Mutating a minibinder against an Enterobacterales sensor protein

The target is a sensor protein from Enterobacterales, possibly a single domain of it: MAIGLSQIISTQLEVSRAEQLREMANKAELRALQSKINPHFLFNALNAISSSIRLNPDTARQLIFNLSRYLRYNIELKDDEQIDIKRELYQIKDYIAIEQARFGDKLTVIYDIDDDVSCVIPSLLIQPLVENAIVHGIQPCKGKGVVTIGINECGNRVRISVSRHWQRHRSRRGRSRGSRRNAGK

The starting binder is: MSKKKKDSGTYIIEIPKKFKKAKIVGPDEDGLYAIEVEMPDGKKYYIVAYELDEDGNIVKVLEEEEQ

This is the structural model for those sequences.
């Protein structure tokens, strides 16, 4: 009796966990389909291209290729597809090229990637972290920022890191304490 | 946990070099994502990202597995 009851409870816990994870997977699949193209990024990318046409037409052409490859990757990628980590890196570099054109000197990206790393990852593992680091960090009123993308072997694991650091705007000290100096936070 | 300094931060994911299958799951009601990894022996693990502040302290700690 005690063994039978323990099996019943354990089985129900496994079913509930599996259902929870299946629901999470279904939500992620639905959101990935709905977010394959970020419309704000698309409009901003097109504006950056348009601004480059008059002053730097070769740059504008390059940005069009960057955007085309970015869109193709996001649209053609199948759910749950596993890819070589280097393929996602190429996609991230296309995204970053567009953001570099938008933000110029305000955005510096550093790659700290082991030369020999070879790893299969779920697609779109790294890209959201990079997008979040740039989108949450870049503001017109902020100073320069650095995003570092690390891919390093650590024993039998690969460590993926996305670091962001943004300097605050300052008139003299390189930092704004406006919350304190301007009567608050 | 969500009130980290917006000027800096580091996201870290550690994924095994060998696995049978992996996919991203989430977000849950707290907005957390996880990587479901199936190893060749059929066991499943859940890998979560963690965030470090400038001093290397974990500002967000996530449960990797039950218990």
């Amino acid at each position: 009796m005690a063994i039978g009851l323990s099996q019943i409870i354990s089985t129900q816990l496994e079913v509930s966990r599996a259902e929870q994870l299946r629901e999470m997977a279904n939500k992620a699949e639905l959101r990935a389909l709905q977010s394959k193209i970020n419309p704000h990024f698309l409009f901003n990318a097109l504006n950056a291209i348009s601004s480059s046409i008059r002053l730097n037409p070769d740059t504008a052409r390059q940005l069009i290729f960057n955007l085309s490859r970015y869109l193709r990757y996001n649209i053609e990628l199948k759910d749950d597809e596993q890819i070589d980590i280097k393929r996602e890196l190429y996609q991230i570099k296309d995204y970053i090229a567009i953001e570099q054109a938008r933000f110029g000197d305000k955005l510096t990206v550093i790659y700290d990637i082991d030369d020999d790393v070879s790893c299969v990852i779920p697609s779109l593992l790294i890209q959201p972290l990079v997008e979040n680091a740039i989108v949450h960090g870049i503001q017109p009123c902020k100073g320069k920022g650095v995003v570092t993308i690390g891919i390093n072997e650590c024993g039998n694991r690969v460590r993926i890191s996305v670091s962001r650091h943004w300097q605050r705007h300052r008139s003299r000290r390189g930092r704004s304490r406006g919350s304190r100096r301007n009567a608050g936070k | 946990m969500s009130k980290k300094k917006k000027d800096s931060g580091t996201y870290i994911i550690e994924i095994p070099k060998k696995f049978k299958k992996a996919k991203i799951v989430g977000p849950d009601e707290d907005g957390l994502y996880a990587i479901e990894v199936e190893m060749p022996d059929g066991k499943k693990y859940y890998i979560v990202a963690y965030e470090l502040d400038e001093d290397g302290n974990i500002v967000k700690v996530l449960e990797e597995e039950e218990q």

Every structure described here, and every rise, fall or lack of change in binding, is a computational estimate rather than a measurement.

The first mutant changes binder glutamate 66 to aspartate, in a loop with no lasting target contact. Predicted binding is essentially unchanged. The binder shifts and its Lys23 leaves target Asp80, but Asp66 finds no partner, so the length of this acidic side chain seems unimportant. The starting design remains the baseline.

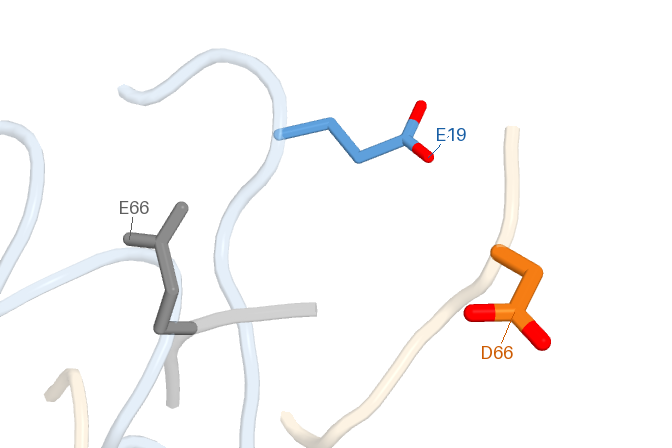
Glutamate 66 to aspartate near target Glu19, with the old binder laid onto the new pose; old side chains are gray, new ones orange and target residues blue. In every panel, a dashed line is a polar contact in that particular model; the text follows the consensus of the predictions, so the two can differ.

Binder proline 27, a strand residue with no steady hold on the target, is changed to methionine. The result is a predicted gain, and this mutant becomes the baseline. Met27 makes no stable contact either, but the binder repositions: its Ile13 trades target Leu125 for Ile160, its Ile15 meets target Ile121, and its Lys23 leaves target Asp80. The benefit is probably indirect, perhaps because replacing proline lets the strand relax.

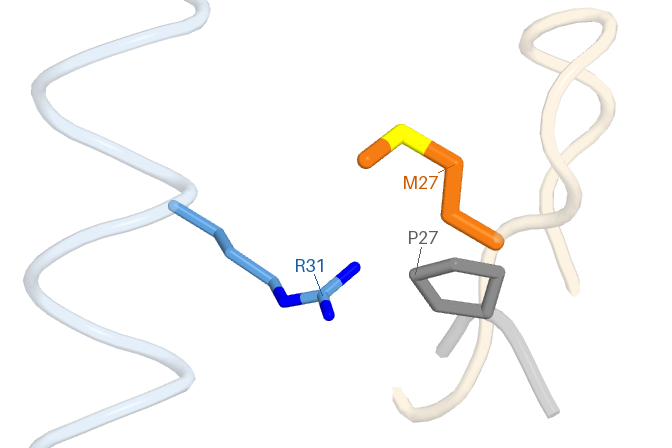
Proline 27 to methionine, shown with target Arg31.

Binder isoleucine 15 lies against target Ile121 and forms a backbone hydrogen bond with target Val158. Changing it to aspartate gives a large predicted loss, and the baseline stands. The mutant cannot be placed reliably on the target. A likely reason is that a charged carboxylate is costly to bury among nonpolar side chains.

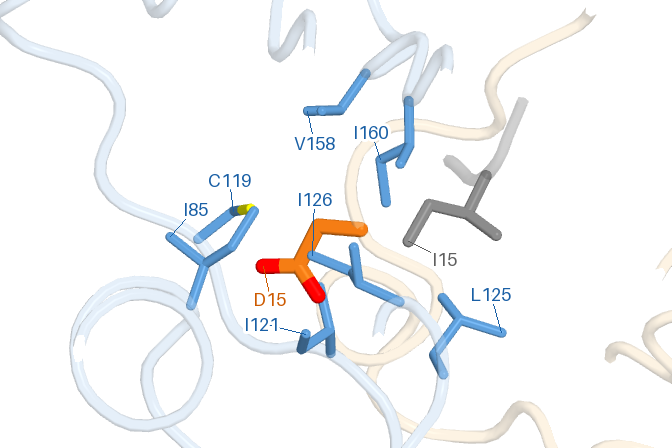
Isoleucine 15 to aspartate, laid onto the earlier design's pose, among target Ile121, Leu125, Val158 and Ile160.

The next mutant combines isoleucine 15 to valine with proline 16 to valine. Binder Ile15 has the contacts just described, while Pro16 only grazes target Asn156 and Arg157. Predicted binding is sharply reduced, and neither mutation is kept. No dependable bound structure emerges. The shorter residue 15 may underfill its site, or proline may be needed to shape the end of the strand; the pair does not separate these possibilities.

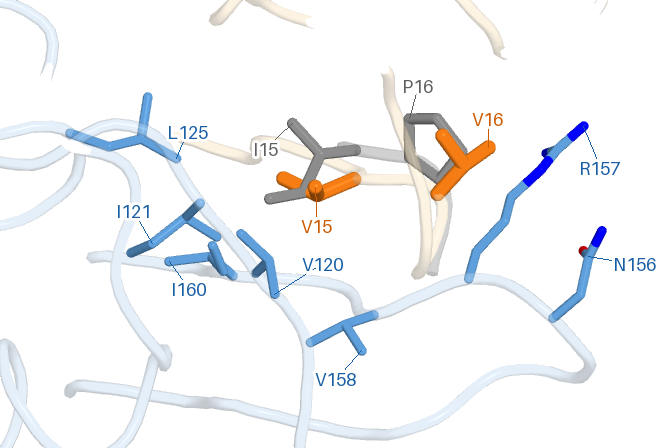
Isoleucine 15 to valine and proline 16 to valine, with target Ile121, Leu125, Asn156 and Arg157.

Binder lysine 6 and glycine 9, both hydrogen-bonded to target Arg164 through backbone atoms, are each changed to leucine. This mutant comes out behind in the prediction and is dropped. Leu6 loses touch with the target, while Leu9 keeps its backbone bond and leans on Arg164. Binder Glu51 loses its salt bridge to that arginine, and binder Ile13 parts from target Ile160. The added nonpolar contact may be a poor exchange for the polar ones.

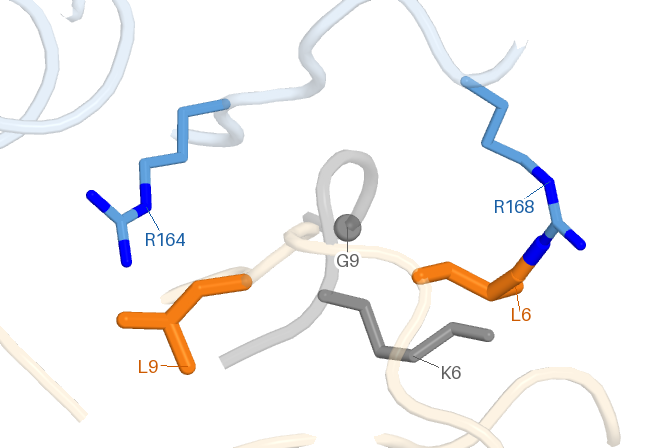
Glycine 9 to leucine and lysine 6 to leucine, with target Arg164 and Arg168.

Isoleucine 15 to tyrosine is paired with glycine 31 to phenylalanine. In the baseline, binder Ile15 touches target Ile121 and Val158, and binder Gly31 brushes target Asn132. The outcome is a predicted loss, so both are discarded. Tyr15 keeps the Val158 bond, reaches target Cys119, Ile121, Pro122 and Leu125, and hydrogen-bonds to the Val120 backbone; Phe31 gains no steady partner. However, binder Ile13 loses target Ile160, and binder Glu14 its salt bridge to target Arg157. The tyrosine may wedge its neighbors away, although the phenylalanine could also be responsible.

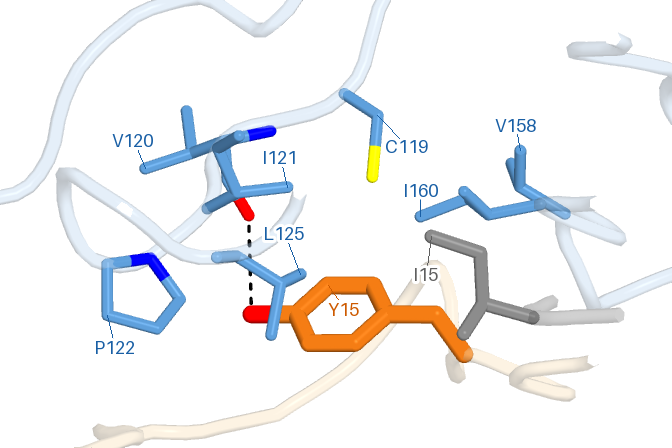
Isoleucine 15 to tyrosine, with target Cys119, Val120, Ile121, Pro122 and Leu125.

Another mutant changes proline 16 to glycine and glutamate 51 to aspartate. Binder Pro16 lightly touches target Asn156 and Arg157, and binder Glu51 forms the salt bridge with target Arg164. It falls far behind in the prediction, leaving the baseline in place. Its position on the target is uncertain. Aspartate may be too short for the bridge, but this and the earlier Pro16 replacement both lose heavily, which suggests, without proving, that the proline's rigidity matters.

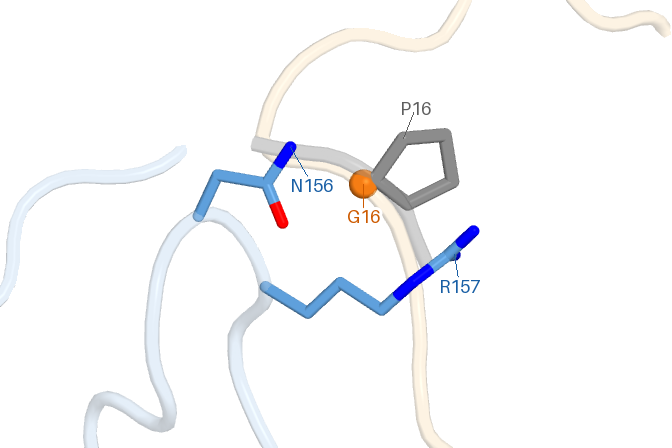
Proline 16 to glycine, beside target Asn156 and Arg157.

Binder isoleucine 13 and phenylalanine 19 are both changed to leucine. Ile13 meets target Ile160 through both side chain and backbone, while Phe19, in a loop, rests on target Gln82 and Val120. Predicted binding is about the same, and the pair is not adopted. Leu13 keeps Ile160 and adds target Leu125, but Leu19 only skims its old partners. Binder Lys17 fits closer to target Glu153, while binder Ile15 loses target Ile121. These small gains and losses may cancel.

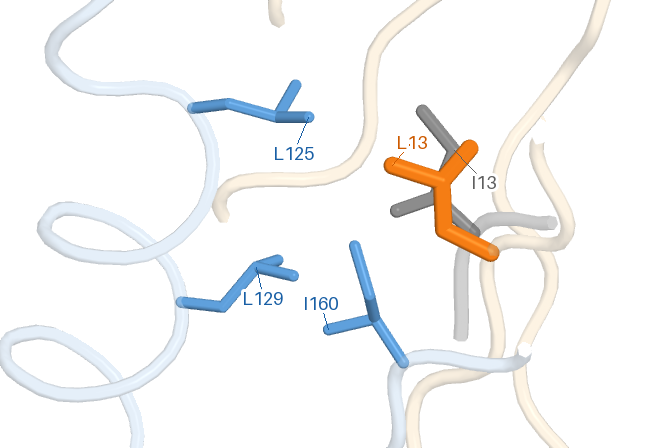
Isoleucine 13 to leucine, with target Leu125, Leu129 and Ile160.

At the same two positions, with the same baseline contacts, isoleucine 13 goes to valine and phenylalanine 19 to tyrosine. Predicted binding is improved, and this becomes the baseline. Val13 preserves both interactions with target Ile160, while Tyr19 hydrogen-bonds to the backbone of target Val120 and Ile121. The new hydroxyl is a plausible source of the gain, but valine also suits a strand well, and neither mutation is tested alone.

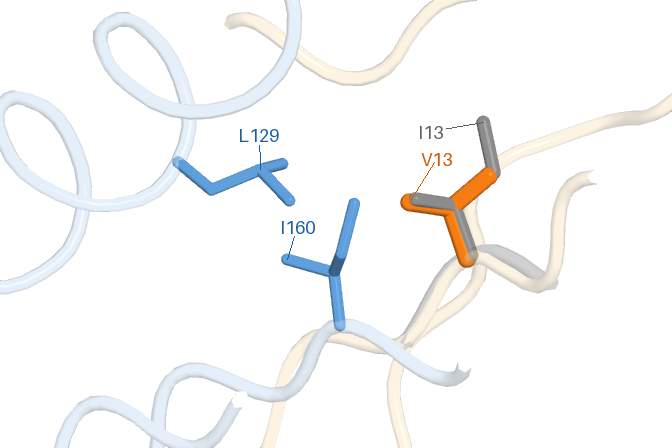
Isoleucine 13 to valine near target Leu129 and Ile160, with the old binder laid onto the new pose.

Binder glutamate 14 lies along target Arg159, forms a salt bridge with it, and shares a backbone hydrogen bond with target Arg157. Changing it to alanine is neutral in the prediction, and the baseline stays. Ala14 loses Arg159 but keeps the bond to Arg157 and rests against it, while binder Asp7 picks up target Lys142. The salt bridge seems to add little, as is common for charge pairs exposed to water.

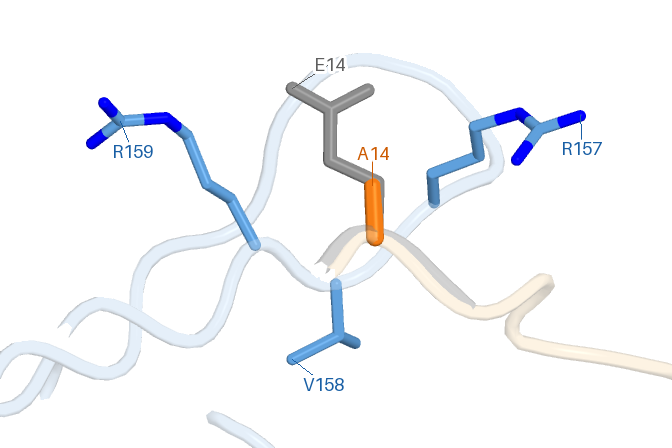
Glutamate 14 to alanine, with target Arg157, Val158 and Arg159.

Glutamate 54 to serine and glutamine 67 to isoleucine alter binder loop residues that lack stable target contacts. Predicted binding hardly moves, and neither is retained. The replacements also stay clear of the target, which probably explains the indifference.

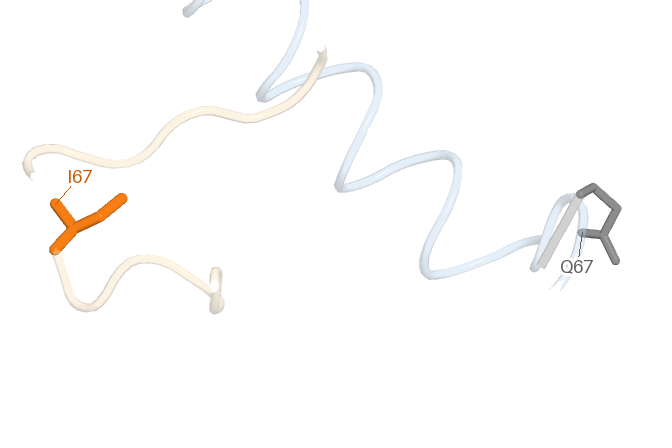
Glutamine 67 to isoleucine, with the old binder laid onto the new pose and no target residue near enough to draw.

Binder isoleucine 12, which lies against target Arg159, is changed to glycine, and glutamate 29, which has no steady partner, to lysine. There is no clear predicted gain or loss, so the baseline holds. Gly12 has only glancing contact with target Leu129, Ile160 and Ser161, and Lys29 remains unengaged. The side-chain contact with Arg159 again looks dispensable.

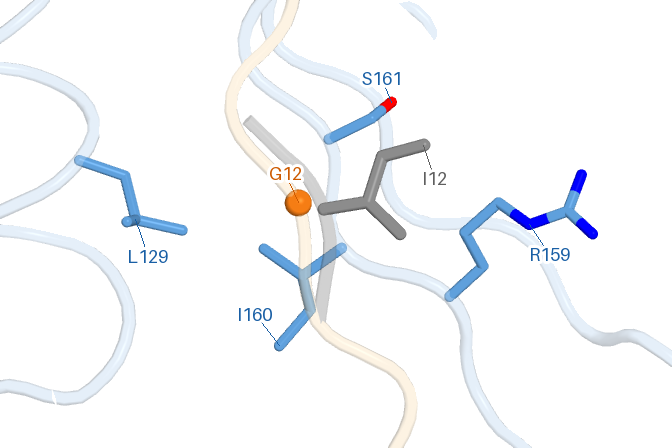
Isoleucine 12 to glycine, with target Leu129, Arg159, Ile160 and Ser161.

Binder glutamate 14, the partner of target Arg157 and Arg159, is now changed to serine. The mutant comes out level in the prediction and is set aside. Ser14 keeps the backbone bond to Arg157 and adds a side-chain hydrogen bond to it, but gives up Arg159. As with alanine, the negative charge appears unnecessary.

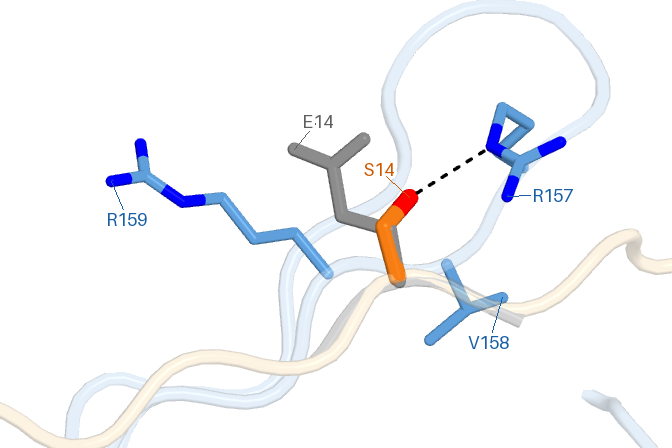
Glutamate 14 to serine, with target Arg157, Val158 and Arg159.

Binder glycine 26, in a strand and without lasting target contact, is changed to alanine. Predicted binding is little altered, and glycine is kept. Ala26 just reaches target Ala28, probably too lightly to matter.

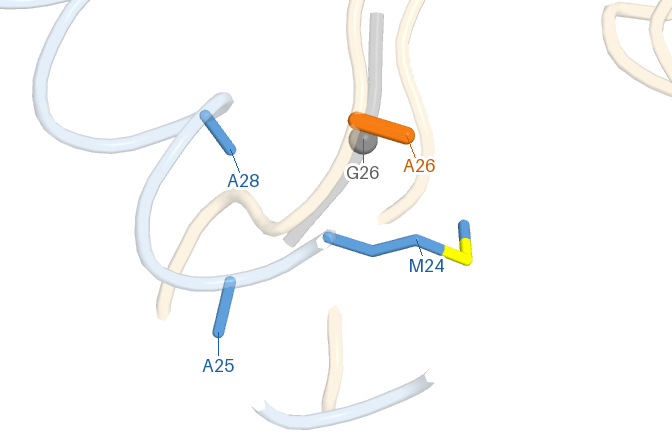
Glycine 26 to alanine, near target Met24, Ala25 and Ala28.

Glutamate 14 to glutamine is combined with lysine 17 to isoleucine. Binder Glu14 engages target Arg157 and Arg159. Binder Lys17 lies across target Glu153, Asn156, Arg157 and Val158, with a salt bridge to Glu153 and hydrogen bonds to the Gly155 and Asn156 backbone. The predicted effect is negligible, and the baseline is retained. Both salt bridges and the Gly155 bond disappear, but Gln14 rests on the two arginines, Ile17 covers the same surface and keeps the Asn156 bond, and binder Tyr19 settles onto target Val120. Fit seems to count for more than charge here.

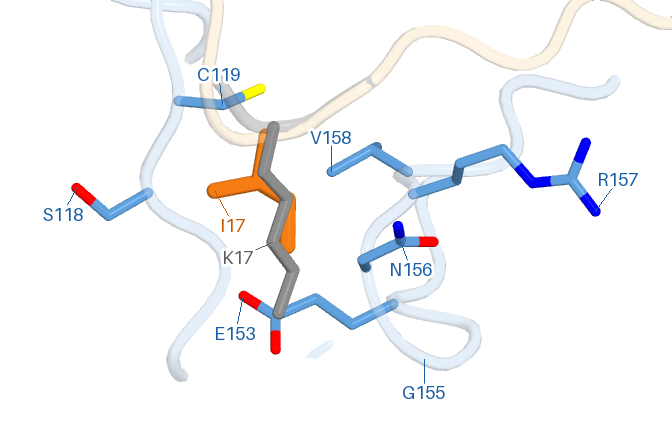
Lysine 17 to isoleucine, with target Glu153, Gly155, Asn156, Arg157 and Val158.

Tyrosine 33 to alanine is paired with glutamate 63 to proline. Binder Tyr33 sits against target Leu125 and Leu129 and hydrogen-bonds to the Leu125 backbone, whereas binder Glu63 has no steady target contact. This mutant comes out ahead in the prediction and becomes the baseline. Ala33 only grazes Leu125, and Pro63 stays off the target. Binder Val13 now reaches target Leu125 and binder Ile24 meets target Pro122, although binder Tyr11 loses target Asn132, Ala133 and its hydrogen bond to Arg164. Removing the ring may let neighboring side chains settle closer, though a stiffer loop at Pro63 could also contribute.

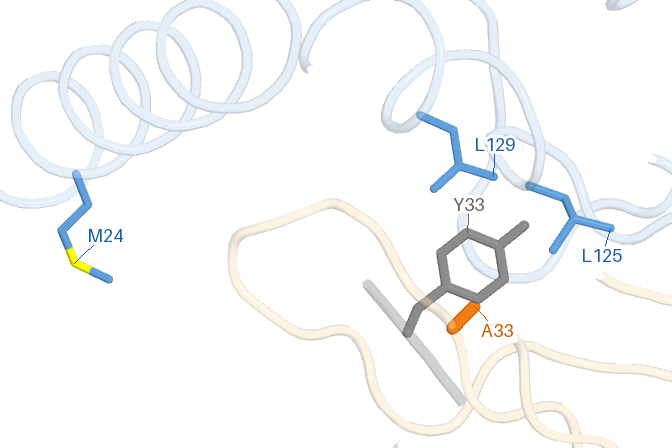
Tyrosine 33 to alanine, with target Met24, Leu125 and Leu129.

This mutant is the best design overall, far ahead of the start in the prediction and with a confidently modelled interface. It carries Val13, Tyr19, Met27, Ala33 and Pro63, and its sequence is: MSKKKKDSGTYIVEIPKKYKKAKIVGMDEDGLAAIEVEMPDGKKYYIVAYELDEDGNIVKVLPEEEQ

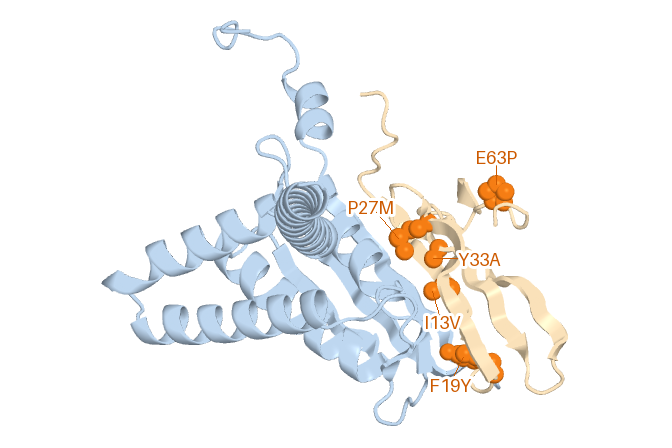
The final complex, with the target pale blue, the binder pale orange and side chains that differ from the start as orange spheres.

The predictions favor a binder strand that pairs with the target strand from Val158 to Trp166, through backbone hydrogen bonds from binder Asp7, Gly9, Tyr11, Val13 and Ile15. Beside it, target Pro122, Leu125, Pro128, Leu129 and Ile160 offer a nonpolar surface, covered by binder Tyr11, Val13, Ile15, Ile24, Met27, Leu32 and Ile35. Position 13 suits a compact aliphatic side chain, and position 15 does best with isoleucine. Tyrosine at 19, bonded to the target Val120 backbone, and a small residue at 33 each accompany a predicted gain, though neither is tested alone.

Binder positions 12, 14 and 17 appear tolerant, and their charge pairs or contacts with target Arg159 and Glu153 seem optional. The predictions argue most directly against a negative charge at position 15. Less certainly, they disfavor changing the size of that residue, replacing Pro16, or disturbing binder Lys6, Gly9 and Glu51 around target Arg164.